The starting design is a 75-residue helical minibinder against the bacterial transcriptional repressor SdpR.

Target sequence: MAMKSANPTYDVYTAIADPTRRALLLRLSHEGERNVSELLEPFSISQPAVSKHLRILREAGLVRSRKKGRVRLYAVEASKLQEVHDWVSHFEKYWDDKLGALGEYLDKQKNSKRKT

Starting design: SMSPREKTLLYLILAKIAVKRAKEYFDEDGGDVEEARERLREALKDHPPALDFALIFLDAMVERRRRRRDDDDDQ

Predicted structure:
């Protein structure tokens, strides 16, 4: 038994570094509550593997679950996503010079100058 | 070269900036969430992990706004 008293945001970074877990989060954020069977269909991995990913996401606070009848429904934890979003700003100055070009790119994209 | 953790943080920061911009299109009456998604896809096409995060953040904001609209003026 290894209990990490690490920063919860650090656990979030580990949880979302995996592309399968990002895909699960994206589906839940876009489609709303889903059970494991519904989340399984587009993936080529086993149901135990999807359940393990969901457990990792739940332990990181990124999803929550509730029972509805015989099935368990999963949903994104919106407050945690907002917390992660806000917390990231504490690191913006650390990466400021490397992100400036992308920020200008996004500004140009909004104003239709992206093509130049 | 950046560590995987530093890359993840960079992608989150890029996503935050992109979503902040896309929020302007969604916050206005009649804002088109699908147009915001399209703009995010174009803006972040070279950074797929950042696009993933941006779309996740956008959907969470949309869900929160629907809940506020349903819940009332709790003050």
């Amino acid at each position: 038994m290894a209990m990490k008293s690490a920063n919860p945001t650090y656990d979030v970074y580990t949880a979302i570094a995996d592309p399968t877990r990002r895909a699960l989060l994206l589906r839940l954020s876009h489609e709303g509550e889903r059970n494991v069977s519904e989340l399984l269909e587009p993936f080529s991995i086993s149901q135990p593997a999807v359940s393990k990913h969901l457990r990792i996401l739940r332990e990181a606070g990124l999803v929550r679950s509730r029972k509805k009848g015989r099935v368990r429904l999963y949903a994104v934890e919106a407050s945690k996503l907002q917390e992660v979003h806000d917390w990231v700003s504490h690191f913006e100055k650390y990466w400021d010079d490397k992100l400036g070009a992308l920020g200008e790119y996004l500004d140009k994209q909004k104003n239709s100058k992206r093509k130049t | 070269s950046m560590s995987p953790r530093e890359k993840t943080l960079l992608y989150l920061i890029l996503a935050k900036i992109a979503v902040k911009r896309a929020k302007e299109y969604f916050d206005e009456d009649g804002g088109d969430v699908e147009e915001a998604r399209e703009r995010l896809r174009e803006a972040l096409k070279d950074h797929p992990p950042a696009l993933d995060f941006a779309l996740i953040f956008l959907d969470a904001m949309v869900e929160r706004r629907r809940r506020r609209r349903d819940d009332d003026d709790d003050q």

The binder rests mainly on its first and third helices. From helix 1, Thr8, Leu9, Leu12, Ile13 and Leu14 cover a largely hydrophobic target surface that includes Tyr13, Ile16, Val88, Phe91 and Leu99, while Lys16 forms a salt bridge with the target's Glu92. Helix 3 lies along the target's Arg22, Leu26, Leu81 and His85. All structures and binding effects here are computed estimates that only experiments could confirm.

## Design 1: alanine 43

Mutating alanine 43 to asparagine makes the design less likely to bind, by the model. This helix 2 residue has no stable contact with the target to begin with, and the mutant cannot be placed reliably. Asparagine favors helices less than alanine does, so the cost may lie in the binder's own fold.

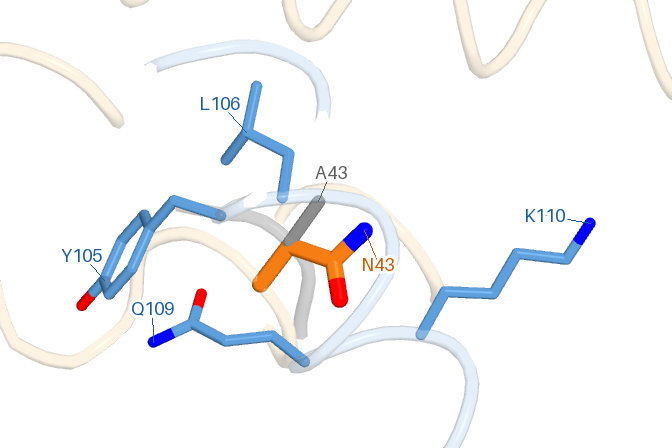
Alanine 43 to asparagine, with the old side chain gray, the new one orange and the target's Tyr105, Leu106, Gln109 and Lys110 blue. Throughout, dashed lines are the polar contacts of just the one model drawn; only those that persist from model to model count as bonds in the text.

## Design 2: arginine 37

With arginine 37 changed to proline, computed binding goes down. The arginine hydrogen-bonds from helix 2 to the target's His30, whereas the mutant's position is uncertain. Proline cannot donate that bond and tends to kink helices, and either effect could matter.

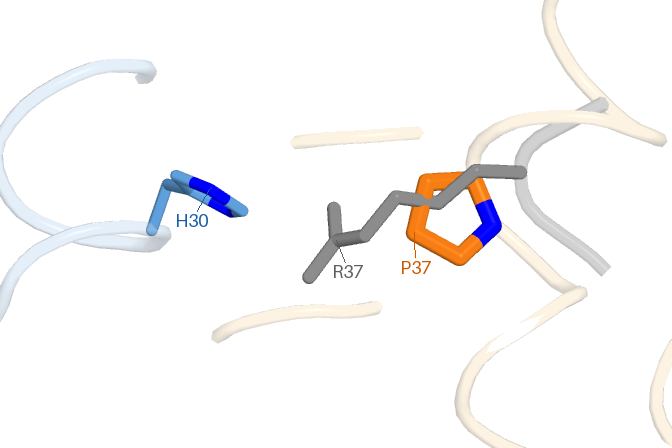
Arginine 37 to proline near the target's His30, with the variant laid onto the earlier pose.

## Design 3: leucine 12

Leucine 12 to isoleucine is far inferior by the score. In helix 1, the leucine nestles among the target's Tyr13, Ile16, Val84 and Val88, but isoleucine yields no dependable binding mode. The two are isomers, which suggests that shape matters here: isoleucine branches closer to the backbone.

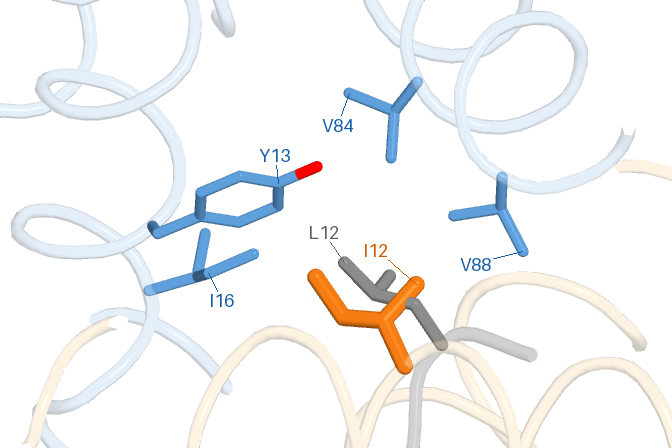
Leucine 12 to isoleucine among the target's Tyr13, Ile16, Val84 and Val88.

## Design 4: phenylalanine 57

The modelled interface deteriorates when phenylalanine 57 becomes methionine. The ring on helix 3 lies against the target's His85, and without it the placement is unclear. A flexible chain probably substitutes poorly for a flat aromatic face.

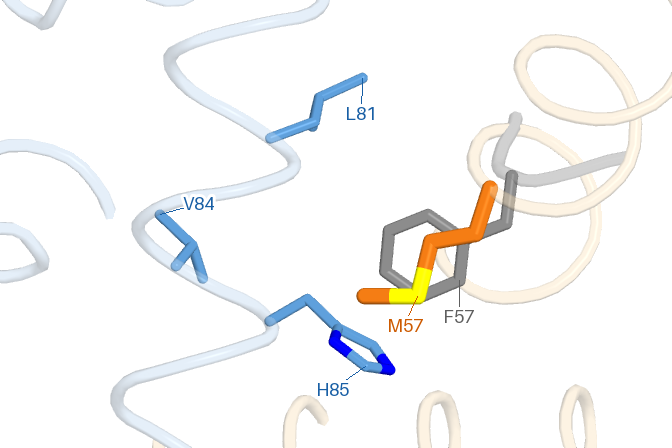
Phenylalanine 57 to methionine beside the target's Leu81, Val84 and His85.

## Design 5: threonine 8

Changing threonine 8 to isoleucine lowers computed binding. Threonine touches the target's Tyr13 and Ile16 from early in helix 1, while the mutant finds no convincing arrangement. Despite those hydrophobic neighbors, there may be little room for a larger side chain.

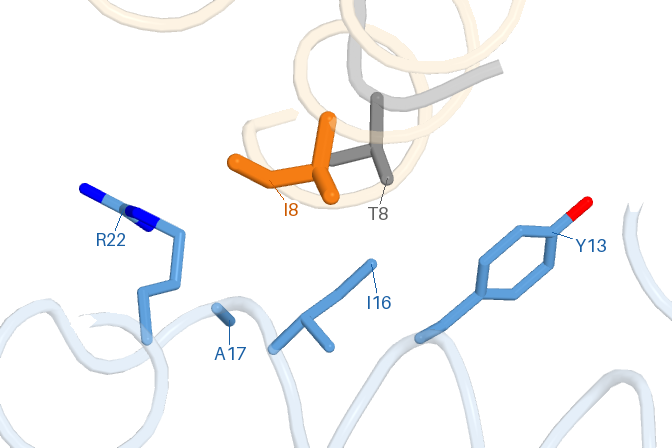
Threonine 8 to isoleucine near the target's Tyr13, Ile16, Ala17 and Arg22.

## Design 6: alanine 18

Alanine 18 to valine leaves the design much less likely to bind, by the model. The alanine has no lasting target contact, yet replacing it makes the whole pose doubtful. Valine's branched bulk may disturb helix 1 or its packing within the binder.

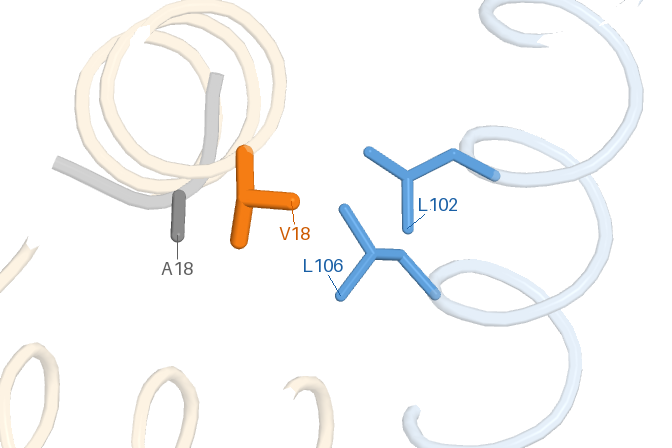
Alanine 18 to valine, with the target's Leu102 and Leu106.

## Design 7: alanine 43

Alanine 43 to glycine is inferior by the score. Again there is no regular target contact to lose, and the mutant's placement is unreliable. Glycine is smaller than alanine and asparagine larger, but both are weaker helix formers, pointing to helix 2 stability as a possible common cause.

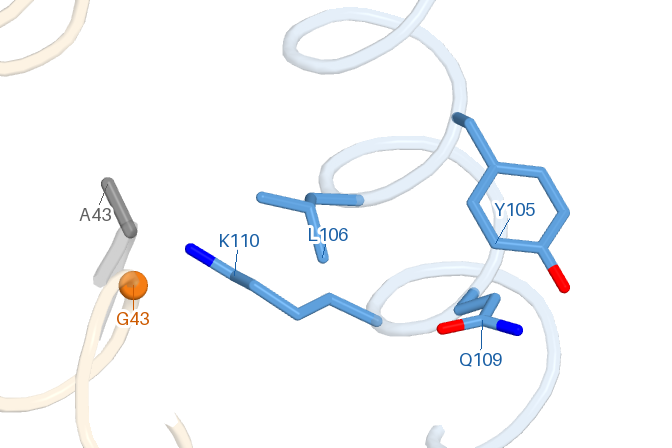
Alanine 43 to glycine, with the target's Tyr105, Leu106, Gln109 and Lys110.

## Design 8: tyrosine 25

Computed binding stays about the same when tyrosine 25 becomes asparagine. Neither side chain engages the target consistently from this part of helix 1, which may explain the tolerance. The mutation is not kept, and the starting design remains the running best.

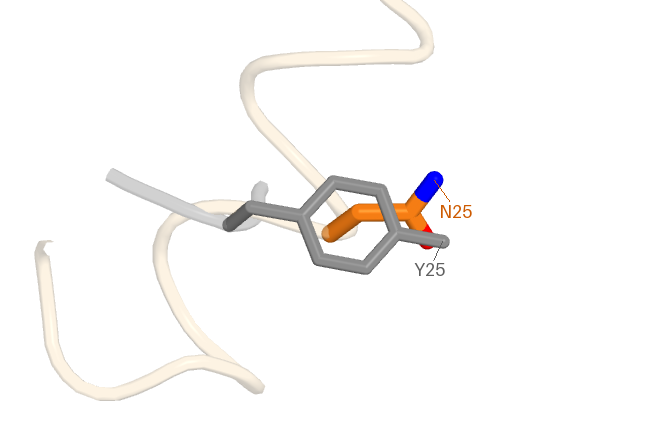
Tyrosine 25 to asparagine, with the old binder laid onto the new pose and no target residue close enough to draw.

## Design 9: leucine 9

With leucine 9 mutated to glutamine, the modelled interface improves. Leucine packs from helix 1 against the target's Tyr13 and Phe91; glutamine keeps Tyr13 and meets Trp87 in place of Phe91. Its polar tip may suit aromatic neighbors that carry polar groups themselves, although no hydrogen bond is seen. This design becomes the running best.

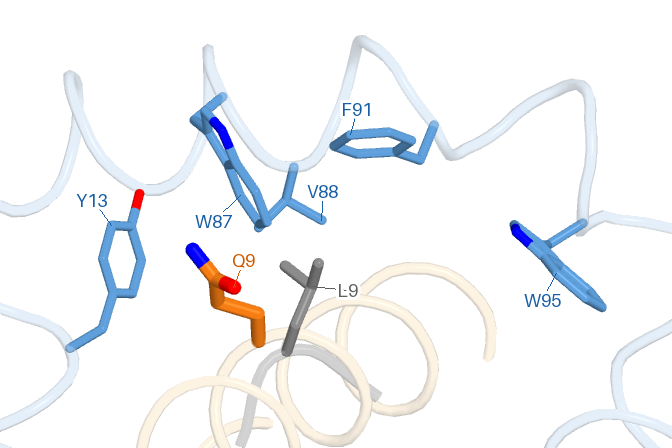
Leucine 9 to glutamine near the target's Tyr13, Trp87 and Phe91.

## Design 10: leucine 55

Leucine 55 to isoleucine, made on the Gln9 design, sends computed binding sharply down. The leucine on helix 3 rests against the target's Leu26, and the mutant cannot be positioned with confidence. Branching next to the backbone may suit this helical site poorly.

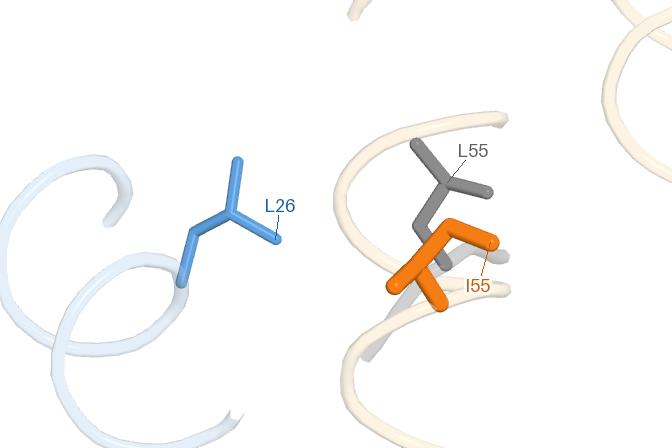
Leucine 55 to isoleucine beside the target's Leu26.

## Design 11: leucine 14

Mutating leucine 14 to tyrosine makes the design far more likely to bind, by the model. Tyrosine retains this helix 1 position's contacts with the target's Leu99 and Leu102 and also reaches Gly103. Glycine has no side chain, so it plausibly leaves space for a broad ring to settle against the target's helix. Elsewhere, the binder's Asp59 loses a hydrogen bond to the target's Ser29. The new running best carries Gln9 and Tyr14.

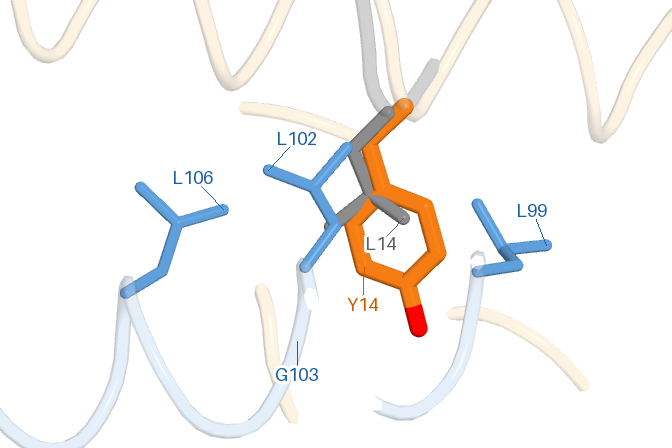
Leucine 14 to tyrosine, with the target's Leu99, Leu102, Gly103 and Leu106.

## Design 12: proline 49

Proline 49 to alanine is inferior to the running best by the score. Near the start of helix 3, proline presses against the target's Arg22, which alanine only grazes. The ring probably supplies both contact surface and useful rigidity.

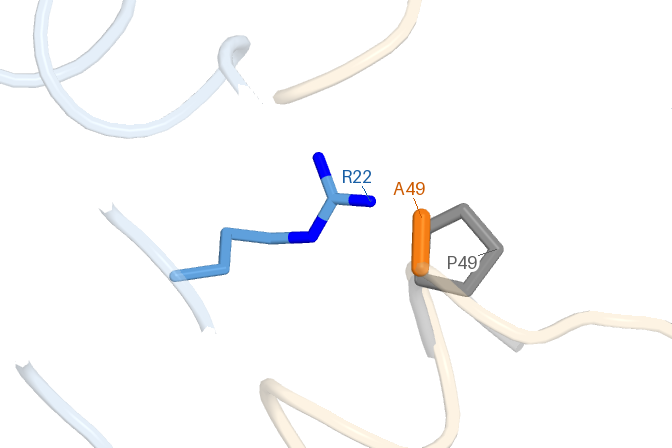
Proline 49 to alanine beside the target's Arg22.

## Design 13: arginine 67

The modelled interface deteriorates greatly when arginine 67 becomes alanine. Neither residue maintains a target contact from helix 3, and the binder's Asp59 even regains its hydrogen bond to the target's Ser29. The contacts do not explain this result.

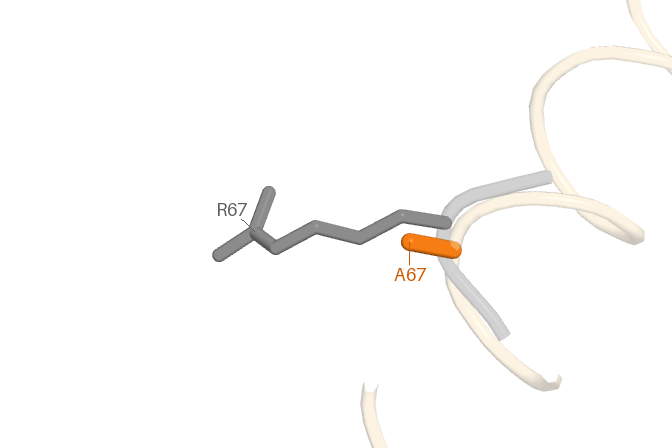
Arginine 67 to alanine, with no target residue close enough to draw.

## Design 14: alanine 60

Alanine 60 to valine brings computed binding far down. Unlike alanine, valine reaches the target's Ala78 and Leu81 from helix 3. The binder's Met61 also gains contact with the target's His85, and the Asp59 bond to Ser29 returns.

However, the binder's Lys20 loses a salt bridge to the target's Asp96, Arg21 leaves the target's Leu99, and His47 loses a hydrogen bond to the target's Asp107. The added bulk may tilt the binder, buying contacts on one side at the other's expense.

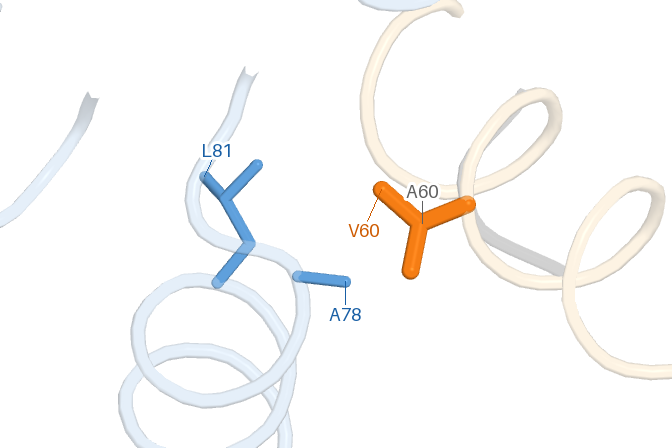
Alanine 60 to valine near the target's Ala78 and Leu81, with the old binder laid onto the new pose.

## Design 15: phenylalanine 53

Phenylalanine 53 to proline is far inferior by the score. The phenylalanine packs against the target's Ile16 and Arg22, while the mutant has no trustworthy pose. Proline removes the aromatic surface and probably distorts helix 3, and this design cannot separate the two effects.

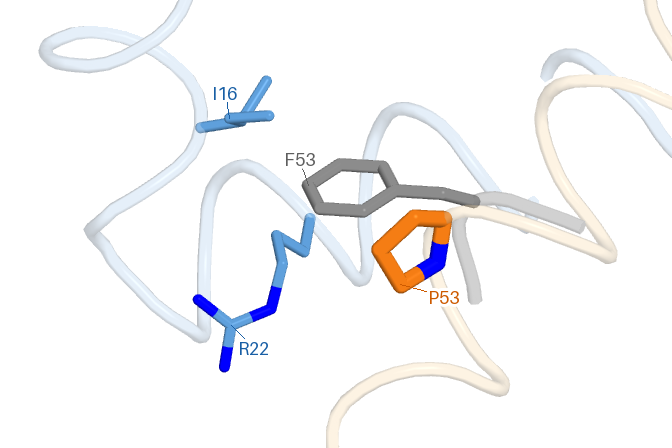
Phenylalanine 53 to proline near the target's Ile16 and Arg22.

## Design 16: isoleucine 17

When isoleucine 17 becomes lysine, the design is much less likely to bind, by the model. Isoleucine on helix 1 touches the target's Trp95, Asp96 and Leu99. Lysine still meets Trp95 and Leu99 and forms a salt bridge with Asp96.

Meanwhile, the binder's Arg21 loses both its salt bridge and its hydrogen bond to that aspartate, and Tyr14 loses the target's Gly103. The new charge seems to compete with an existing partner.

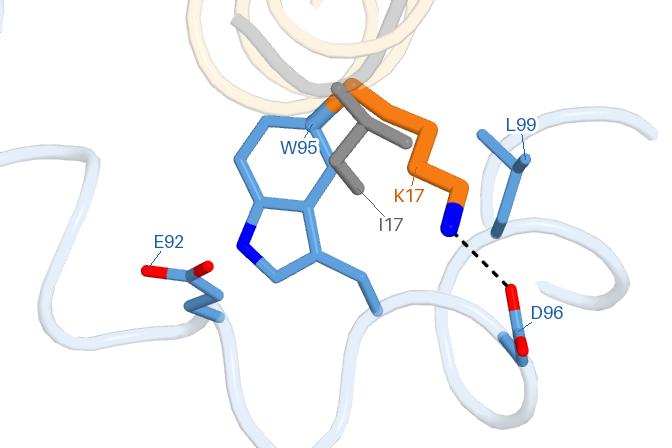
Isoleucine 17 to lysine among the target's Glu92, Trp95, Asp96 and Leu99.

## Design 17: phenylalanine 57

Computed binding falls steeply with phenylalanine 57 changed to asparagine. As with methionine, the ring that meets the target's His85 is gone and the pose is uncertain. Both results suggest a preference for an aromatic side chain.

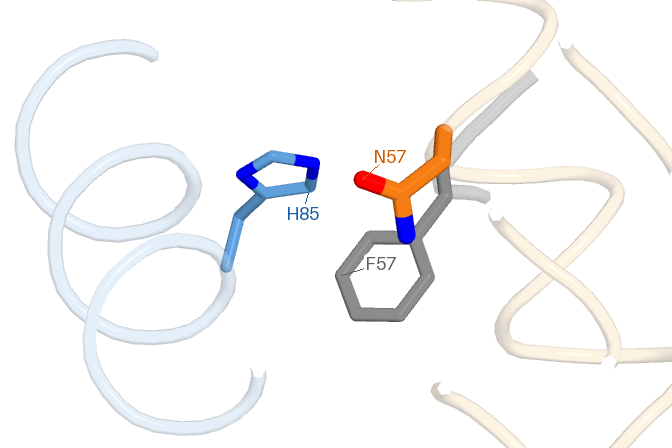
Phenylalanine 57 to asparagine beside the target's His85, with the variant laid onto the earlier pose.

## Design 18: leucine 55

Leucine 55 to isoleucine, now with Tyr14 present, is again far inferior by the score. This time isoleucine keeps the contact with the target's Leu26, but the binder's Arg21 and Asp59 no longer pack against the target's Leu99 and His30, respectively. The altered branching may shift how the whole binder sits.

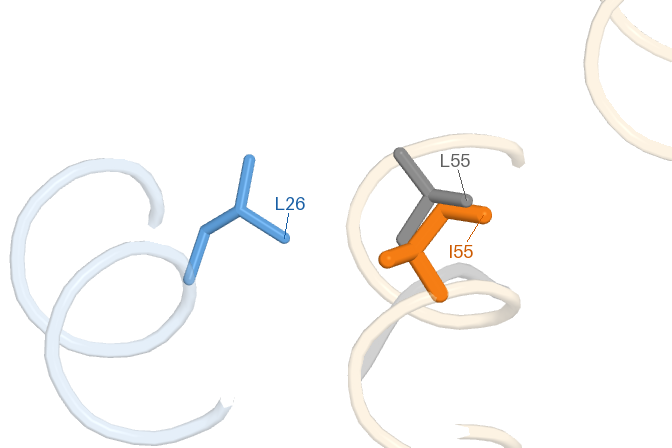
Leucine 55 to isoleucine against the target's Leu26.

## The resulting binder

The best overall is design 11, combining leucine 9 to glutamine with leucine 14 to tyrosine. It is far superior to the start by the score, and its interface is predicted with confidence.

Final sequence: SMSPREKTQLYLIYAKIAVKRAKEYFDEDGGDVEEARERLREALKDHPPALDFALIFLDAMVERRRRRRDDDDDQ

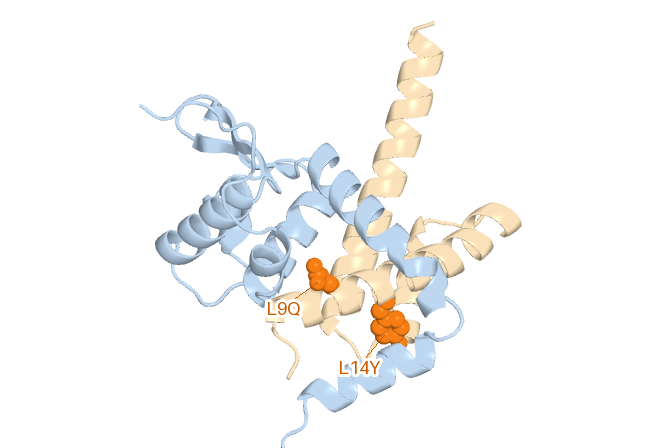
The final complex, with the target pale blue, the binder pale orange and the mutated Gln9 and Tyr14 as orange spheres.

Against SdpR, the predictions favor a closely fitted helix 1. They prefer tyrosine at binder position 14, over the target's Leu99, Leu102 and Gly103, and glutamine at 9, beside its Tyr13 and Trp87. Position 8 suits the small threonine, 12 needs leucine's shape, and 17 suits hydrophobic isoleucine. Alongside them, the binder's Lys16, Lys20 and Arg21 pair with the target's acidic Glu92 and Asp96.

On helix 3, the predictions favor Pro49 and Phe53 against the target's Arg22, Leu55 against its Leu26, and an aromatic ring at 57 against its His85. They also favor keeping the binder's alanines at 18, 43 and 60 and its Arg67, even though these lack steady target contacts.

The changes to avoid, by the model, are proline at 37 or 53, isoleucine in place of leucine at 12 or 55, added bulk at 8, 18 or 60, and a competing positive charge at 17. A new contact is best weighed against those it displaces elsewhere.